# Binding-Site Substitutions in a Nanobody Against a Zinc Ribbon Domain-Containing Protein

## The target surface and the starting design

The surface covered by the binder is the end of a helix, the loop that follows it and a nearby strand on the zinc ribbon domain-containing protein from *Duganella guangzhouensis*. The binder is a nanobody, and both chains are numbered sequentially from their first residue.

Target sequence: MRKCPSCAEVVKAEAVVCRFCQRELPAIEAPVKTQAQYEEEMLILMDKYSIFFDGFNYFYKKEKFPTFAAALEQAKAA

Starting nanobody sequence: DVQLQASGGGSVQAGGSLRLSCVASQNILTIFQMGWYRQVPGSQRERVALIRRDETNYAGSVEGRFTISRDNAKNSIYLQMNNLKPEDSAVYYCRAFTRRDYWGQGTQVTVSS

The target surface is mixed. L43, M46, F52, F53 and F59 offer nonpolar contact, D47 and D54 carry negative charge, and K61 and K62 are positive.

In the starting design, binder F32 (CDR1) lies against target L43 and M46, while binder L50 (CDR2) and F97 (CDR3) cover F52 and F53 respectively. Binder R52 and R53 (CDR2) form salt bridges with D47. Binder E55 (CDR2) hydrogen-bonds to S50 but sits near the like-charged D47.

Structures and binding effects alike are computed estimates, not measurements, and would need experimental confirmation. Each design is compared with the parent sequence, the best so far, which changes only when a design outperforms it.

## F97T

The F97T substitution, in CDR3, gives a predicted loss. In the parent sequence, F97 rests on target F53; the model gives no reliable placement for T97. Threonine is smaller and more polar than phenylalanine, so it probably covers F53 less well.

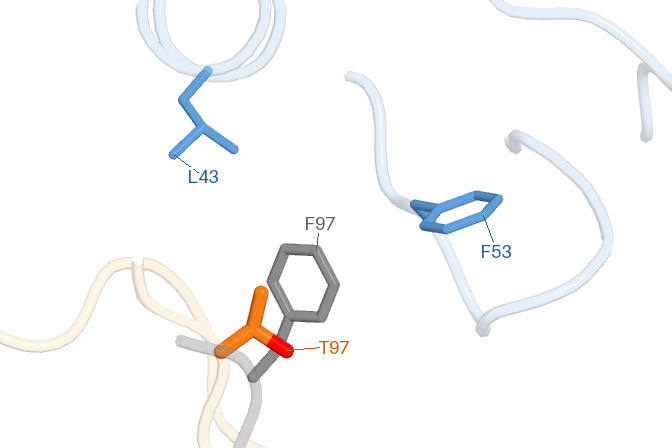
Close-up of F97T near target L43 and F53, with the old side chain gray, the new one orange and the target's residues blue. These views use one predicted model apiece and draw its polar contacts as dashes; the text counts only contacts that most of the models share.

## L50N

L50N, in CDR2, is computed to be unfavorable. The parent leucine makes nonpolar contact with target F52, whereas N50 has no dependable modelled position. A likely reason is that a polar amide is a poor match for the phenylalanine ring.

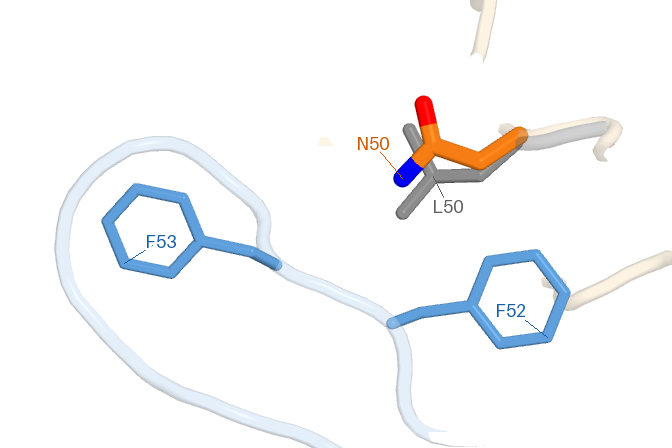
Close-up of L50N, laid onto the earlier design's pose, with target F52 and F53.

## R53V

With R53V, also in CDR2, the modelled interaction gets weaker. R53 forms a salt bridge with target D47, and uncharged valine cannot form one. That lost charge pairing may explain the result, although the position of V53 itself is uncertain.

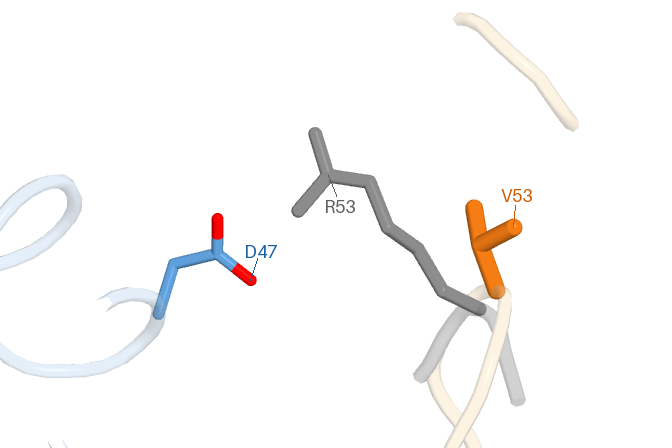
Close-up of R53V beside target D47.

## F32W and N57E

The design pairing F32W in CDR1 with N57E in CDR2 underperforms the parent sequence in silico. F32 touches target L43 and M46; N57 lies against F52 and hydrogen-bonds to the backbone of K61. Neither new side chain is placed reliably, so the contacts do not show which substitution is responsible.

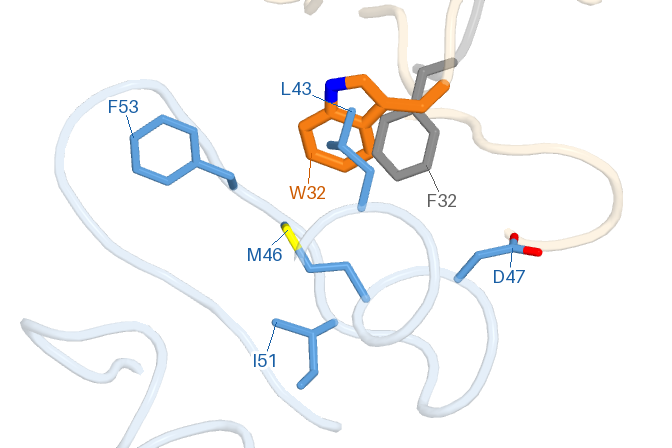
Close-up of F32W with target L43, M46, D47, I51 and F53.

## R53L and R95G

R53L in CDR2 and R95G in CDR3 together bring a predicted loss. The parent arginines supply a salt bridge to target D47 and a hydrogen bond to the backbone of D54. Leucine and glycine have no side-chain group for either interaction, a plausible reason for the decline, but the two effects cannot be separated.

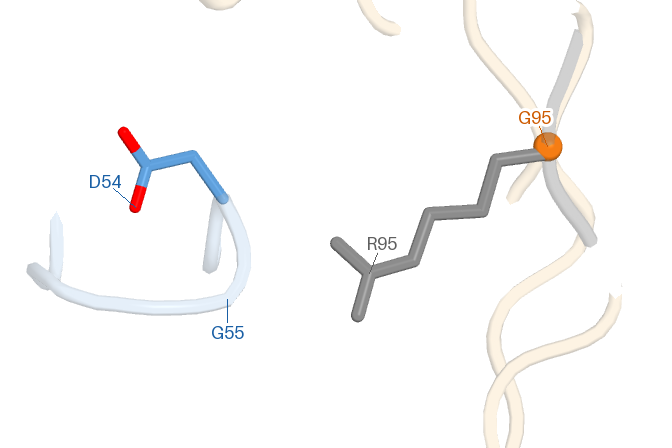
Close-up of R95G, laid onto the earlier design's pose, with target D54 and G55.

## F32N and E55D

F32N in CDR1 and E55D in CDR2 together produce a predicted gain, and both are carried into the new parent sequence. N32 only grazes target L43, giving up the broader contact of F32. D55 keeps the hydrogen bond to S50 and the contact with F52, while the close like-charge approach to D47 is no longer seen. Easing that repulsion may help.

Elsewhere, binder R47 gains a salt bridge with D54, R52 reaches M46 and F97 reaches L43. The pair shares the credit.

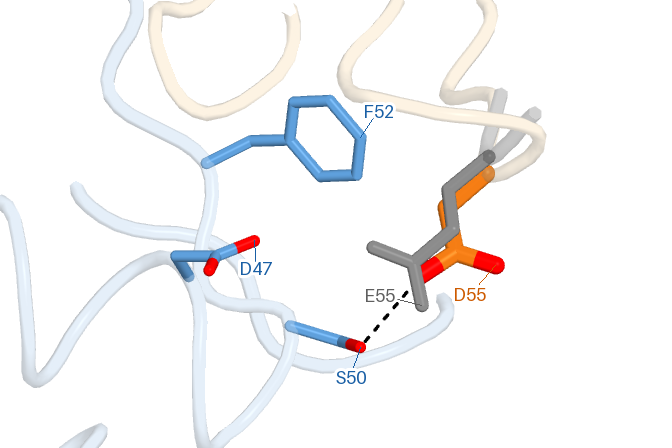
Close-up of E55D with target D47, S50 and F52.

## I31F and L50A

I31F in CDR1 combined with L50A in CDR2 gives a large predicted loss. I31 has no stable target contact in the parent sequence, but L50 covers target F52. Alanine's smaller side chain probably covers less of that ring. Neither replacement is placed with confidence, and a contribution from F31 cannot be excluded.

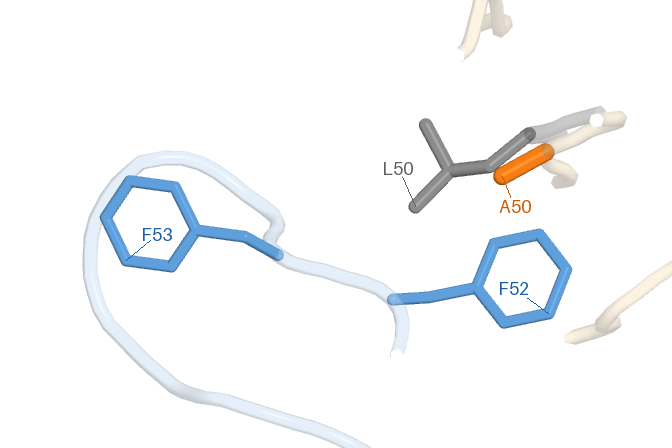
Close-up of L50A with target F52 and F53.

## R52I and D55Y

R52I and D55Y, both in CDR2, are together computed to be strongly unfavorable. R52 touches target M46 and F52 and hydrogen-bonds to the backbone of I51; D55 hydrogen-bonds to S50 and contacts F52. Isoleucine cannot replace arginine's hydrogen bond, which may be part of the cost. The share due to the much bulkier Y55 is unknown.

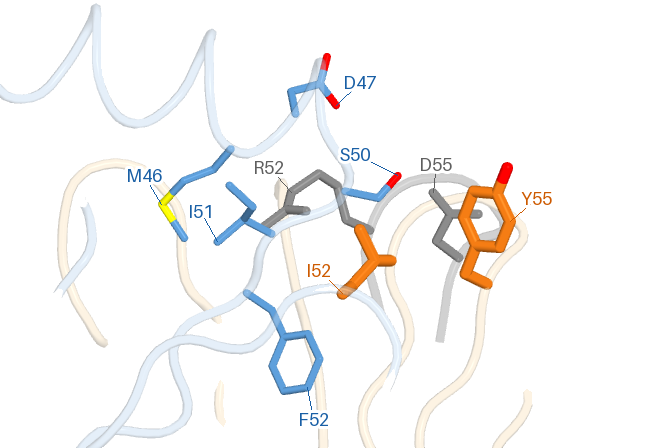
Close-up of R52I and D55Y with target M46, D47, S50, I51 and F52.

## D55L and R95K

The D55L and R95K design falls far below the parent sequence in silico. D55 hydrogen-bonds to target S50, something leucine's side chain cannot do, and this may contribute to the loss. R95 makes only marginal contact with F53, D54 and G55 in this parent, so its role is less clear. Neither new residue has a trustworthy position.

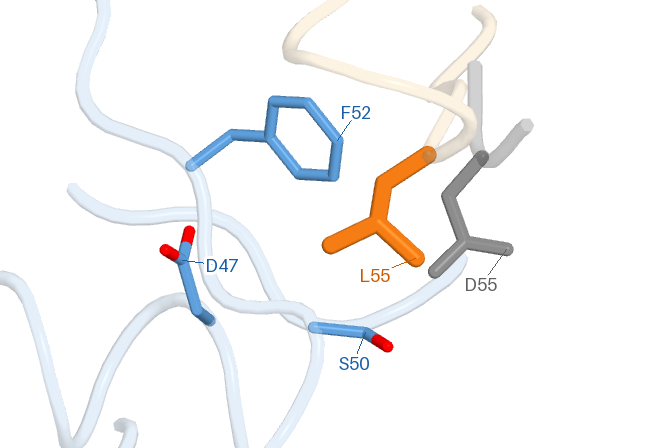
Close-up of D55L with target D47, S50 and F52.

## N57D

N57D, a single substitution in CDR2, causes a large predicted loss. N57 contacts target F52 and hydrogen-bonds to the backbone of K61. Aspartate is similar in size but negatively charged, so the added charge is the likely problem, perhaps because it sits poorly against F52. The nearby lysines might have been expected to favor it, and the contacts do not resolve this.

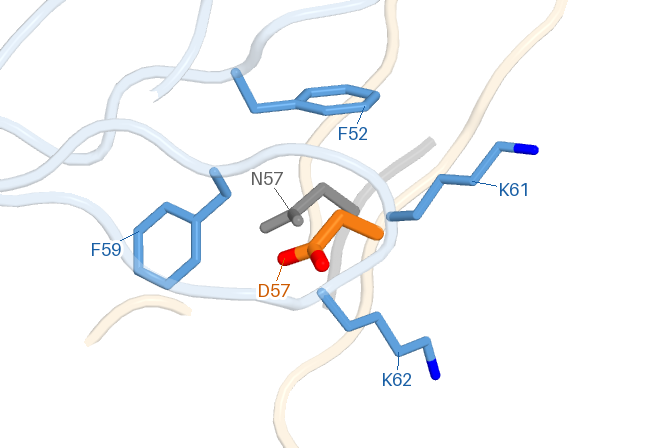
Close-up of N57D with target F52, F59, K61 and K62.

## N32G and R53A

N32G in CDR1 and R53A in CDR2 leave predicted binding essentially unchanged, so the parent sequence stands. N32 merely grazes target L43, and G32 merely grazes D47. Position 53 has no stable contact before or after. With so little interaction at either site, a neutral result is unsurprising.

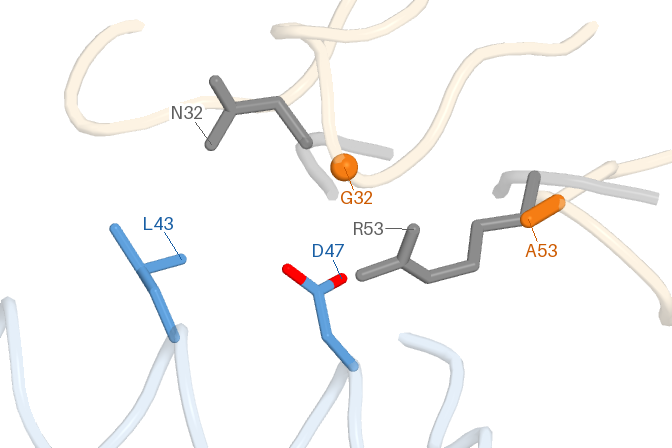
Close-up of N32G and R53A with target L43 and D47.

## F97M

F97M, in CDR3, outperforms the parent sequence in silico and is carried forward. F97 touches target L43, M46 and F53, while M97 retains only F53. Binder D55 also gains contact with S50. Methionine is still a large nonpolar side chain, consistent with the retained contact, but the contact list does not explain why it improves on phenylalanine.

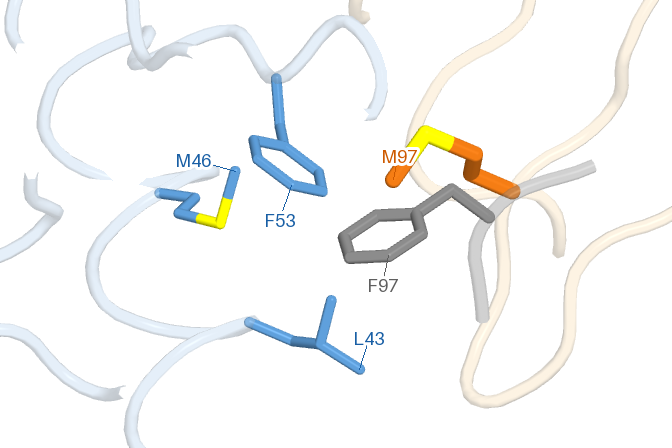
Close-up of F97M with target L43, M46 and F53.

## D55E and M97F

D55E in CDR2 and M97F in CDR3 together weaken the modelled interaction. E55 keeps its contact with target F52 but loses both the hydrogen bond and the packing at S50, while F97 touches F53 just as M97 does. The longer glutamate may suit S50 less well. New contacts from binder Y37 and R52 do not offset the predicted loss, whose source remains shared.

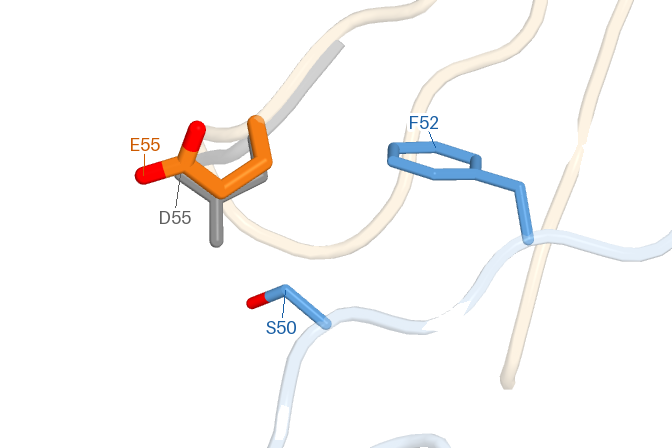
Close-up of D55E with target S50 and F52.

## N57L

N57L, in CDR2, is predicted to be about neutral and is not adopted. Leucine gives up the hydrogen bond to the backbone of target K61, keeps contact with F52 and F59, and adds contact with K62. Greater nonpolar coverage may balance the lost hydrogen bond. Elsewhere, the salt bridge between binder R47 and target D54 disappears.

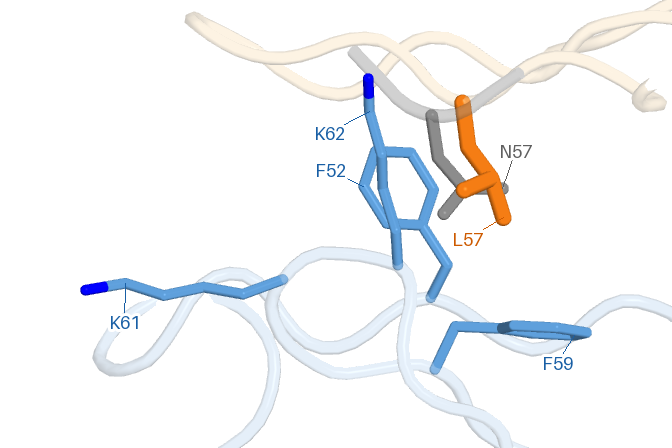
Close-up of N57L with target F52, F59, K61 and K62.

## L50K

L50K, in CDR2, brings a large predicted loss. Leucine's contact with target F52 is replaced by a lysine with no dependable placement. A charged side chain is probably a poor substitute for a nonpolar one beside this ring.

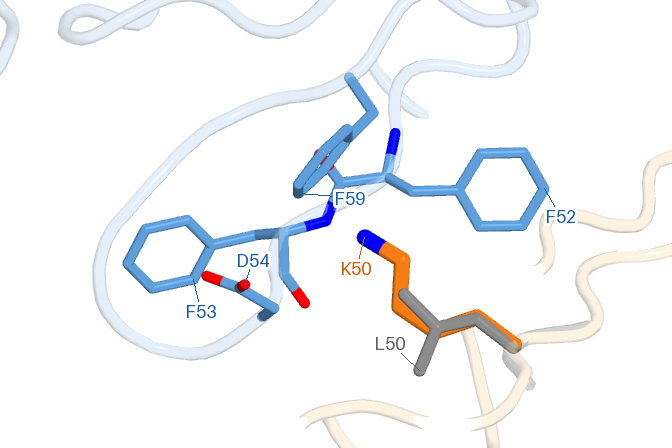
Close-up of L50K, laid onto the earlier design's pose, with target F52, F53, D54 and F59.

## N57L and R95Q

N57L in CDR2 and R95Q in CDR3 together yield a predicted gain, and both enter the parent sequence. L57 again covers target F52, F59 and K62. R95 had hydrogen-bonded to the backbone of D54, but Q95 makes no stable contact.

Because N57L alone is neutral against the same parent, the advantage appears to depend on R95Q, at least alongside L57. The contacts at position 95 do not explain it.

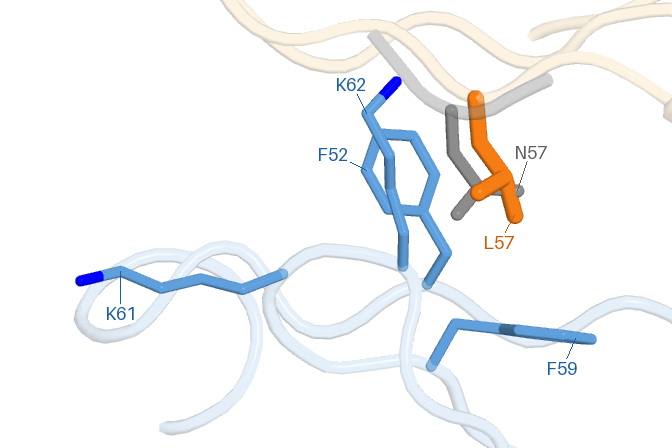
Close-up of N57L, in the design that also carries R95Q, with target F52, F59, K61 and K62.

## R52H and L57P

R52H and L57P, both in CDR2, are together computed to be highly unfavorable. R52 has a salt bridge with target D47, a hydrogen bond to the backbone of I51 and contacts with M46, S50 and F52. L57 covers F52, F59 and K62. Both replacements are smaller and may cover less of this surface, but neither is placed reliably and their effects cannot be divided.

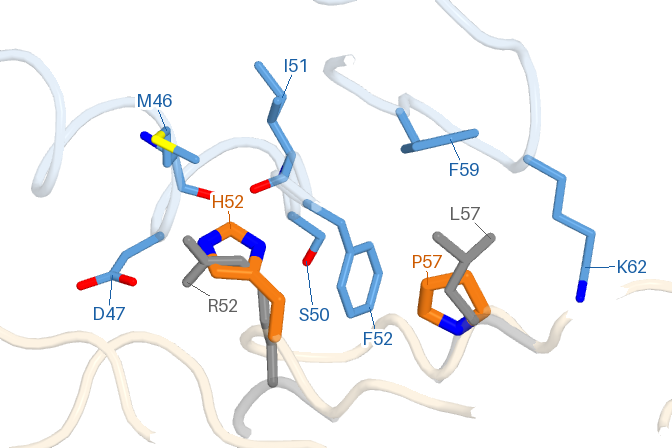
Close-up of R52H and L57P, laid onto the earlier design's pose, with target M46, D47, S50, I51, F52, F59 and K62.

## N32A

N32A, a single substitution in CDR1, gives a predicted loss. N32 contacts target L43 and hydrogen-bonds to D47; A32 has no stable contact. Alanine's side chain cannot form that hydrogen bond, a likely reason for the decline. New salt bridges from binder R53 to D47 and from R99 to E40 do not compensate in the prediction.

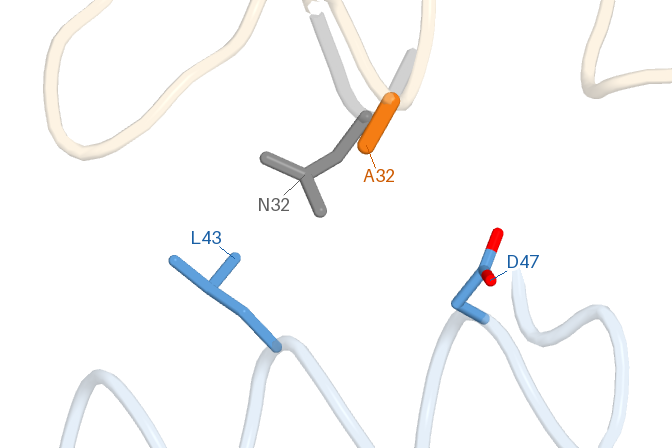
Close-up of N32A with target L43 and D47.

## The final design

The best design carries F32N, E55D, N57L, R95Q and F97M, and shows a large predicted gain over the starting nanobody. Confidence in its modelled interface is moderate.

Final nanobody sequence: DVQLQASGGGSVQAGGSLRLSCVASQNILTINQMGWYRQVPGSQRERVALIRRDDTLYAGSVEGRFTISRDNAKNSIYLQMNNLKPEDSAVYYCQAMTRRDYWGQGTQVTVSS

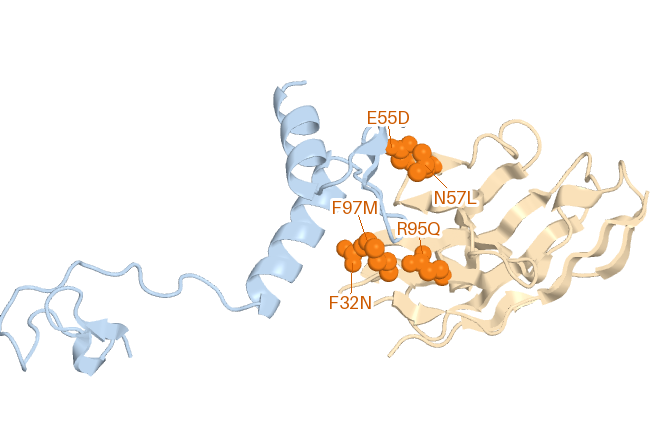
The whole final complex, with the target pale blue, the binder pale orange and the side chains that differ from the start shown as orange spheres.

## What this target wants from a binder

The predictions favor a nonpolar center flanked by polar and charged contacts. At binder position 50, leucine suits target F52; asparagine and lysine each weaken predicted binding on their own, and alanine does so in a pair. Position 97 favors a large nonpolar side chain against F53, with methionine ahead of phenylalanine and threonine unfavorable.

Position 57 tolerates asparagine or leucine beside F52 and F59. Aspartate is clearly disfavored there, while the evidence against glutamate and proline comes only from paired substitutions.

Around D47, arginine at position 52 provides charge pairing and broad contact, though its replacements were never tested alone. Arginine at 53 matters in the starting design but seems less critical later. Asparagine at 32 is favored over alanine; its advantage over phenylalanine is tied to E55D, and glycine was neutral alongside R53A.

Aspartate at 55 suits S50 and F52, with the caveat that every test there was paired. At position 95, glutamine looks favorable beside L57, for reasons the contacts leave open. Overall, the predictions advise against polar or charged replacements at position 50, acidic ones at 57 and a small polar residue at 97.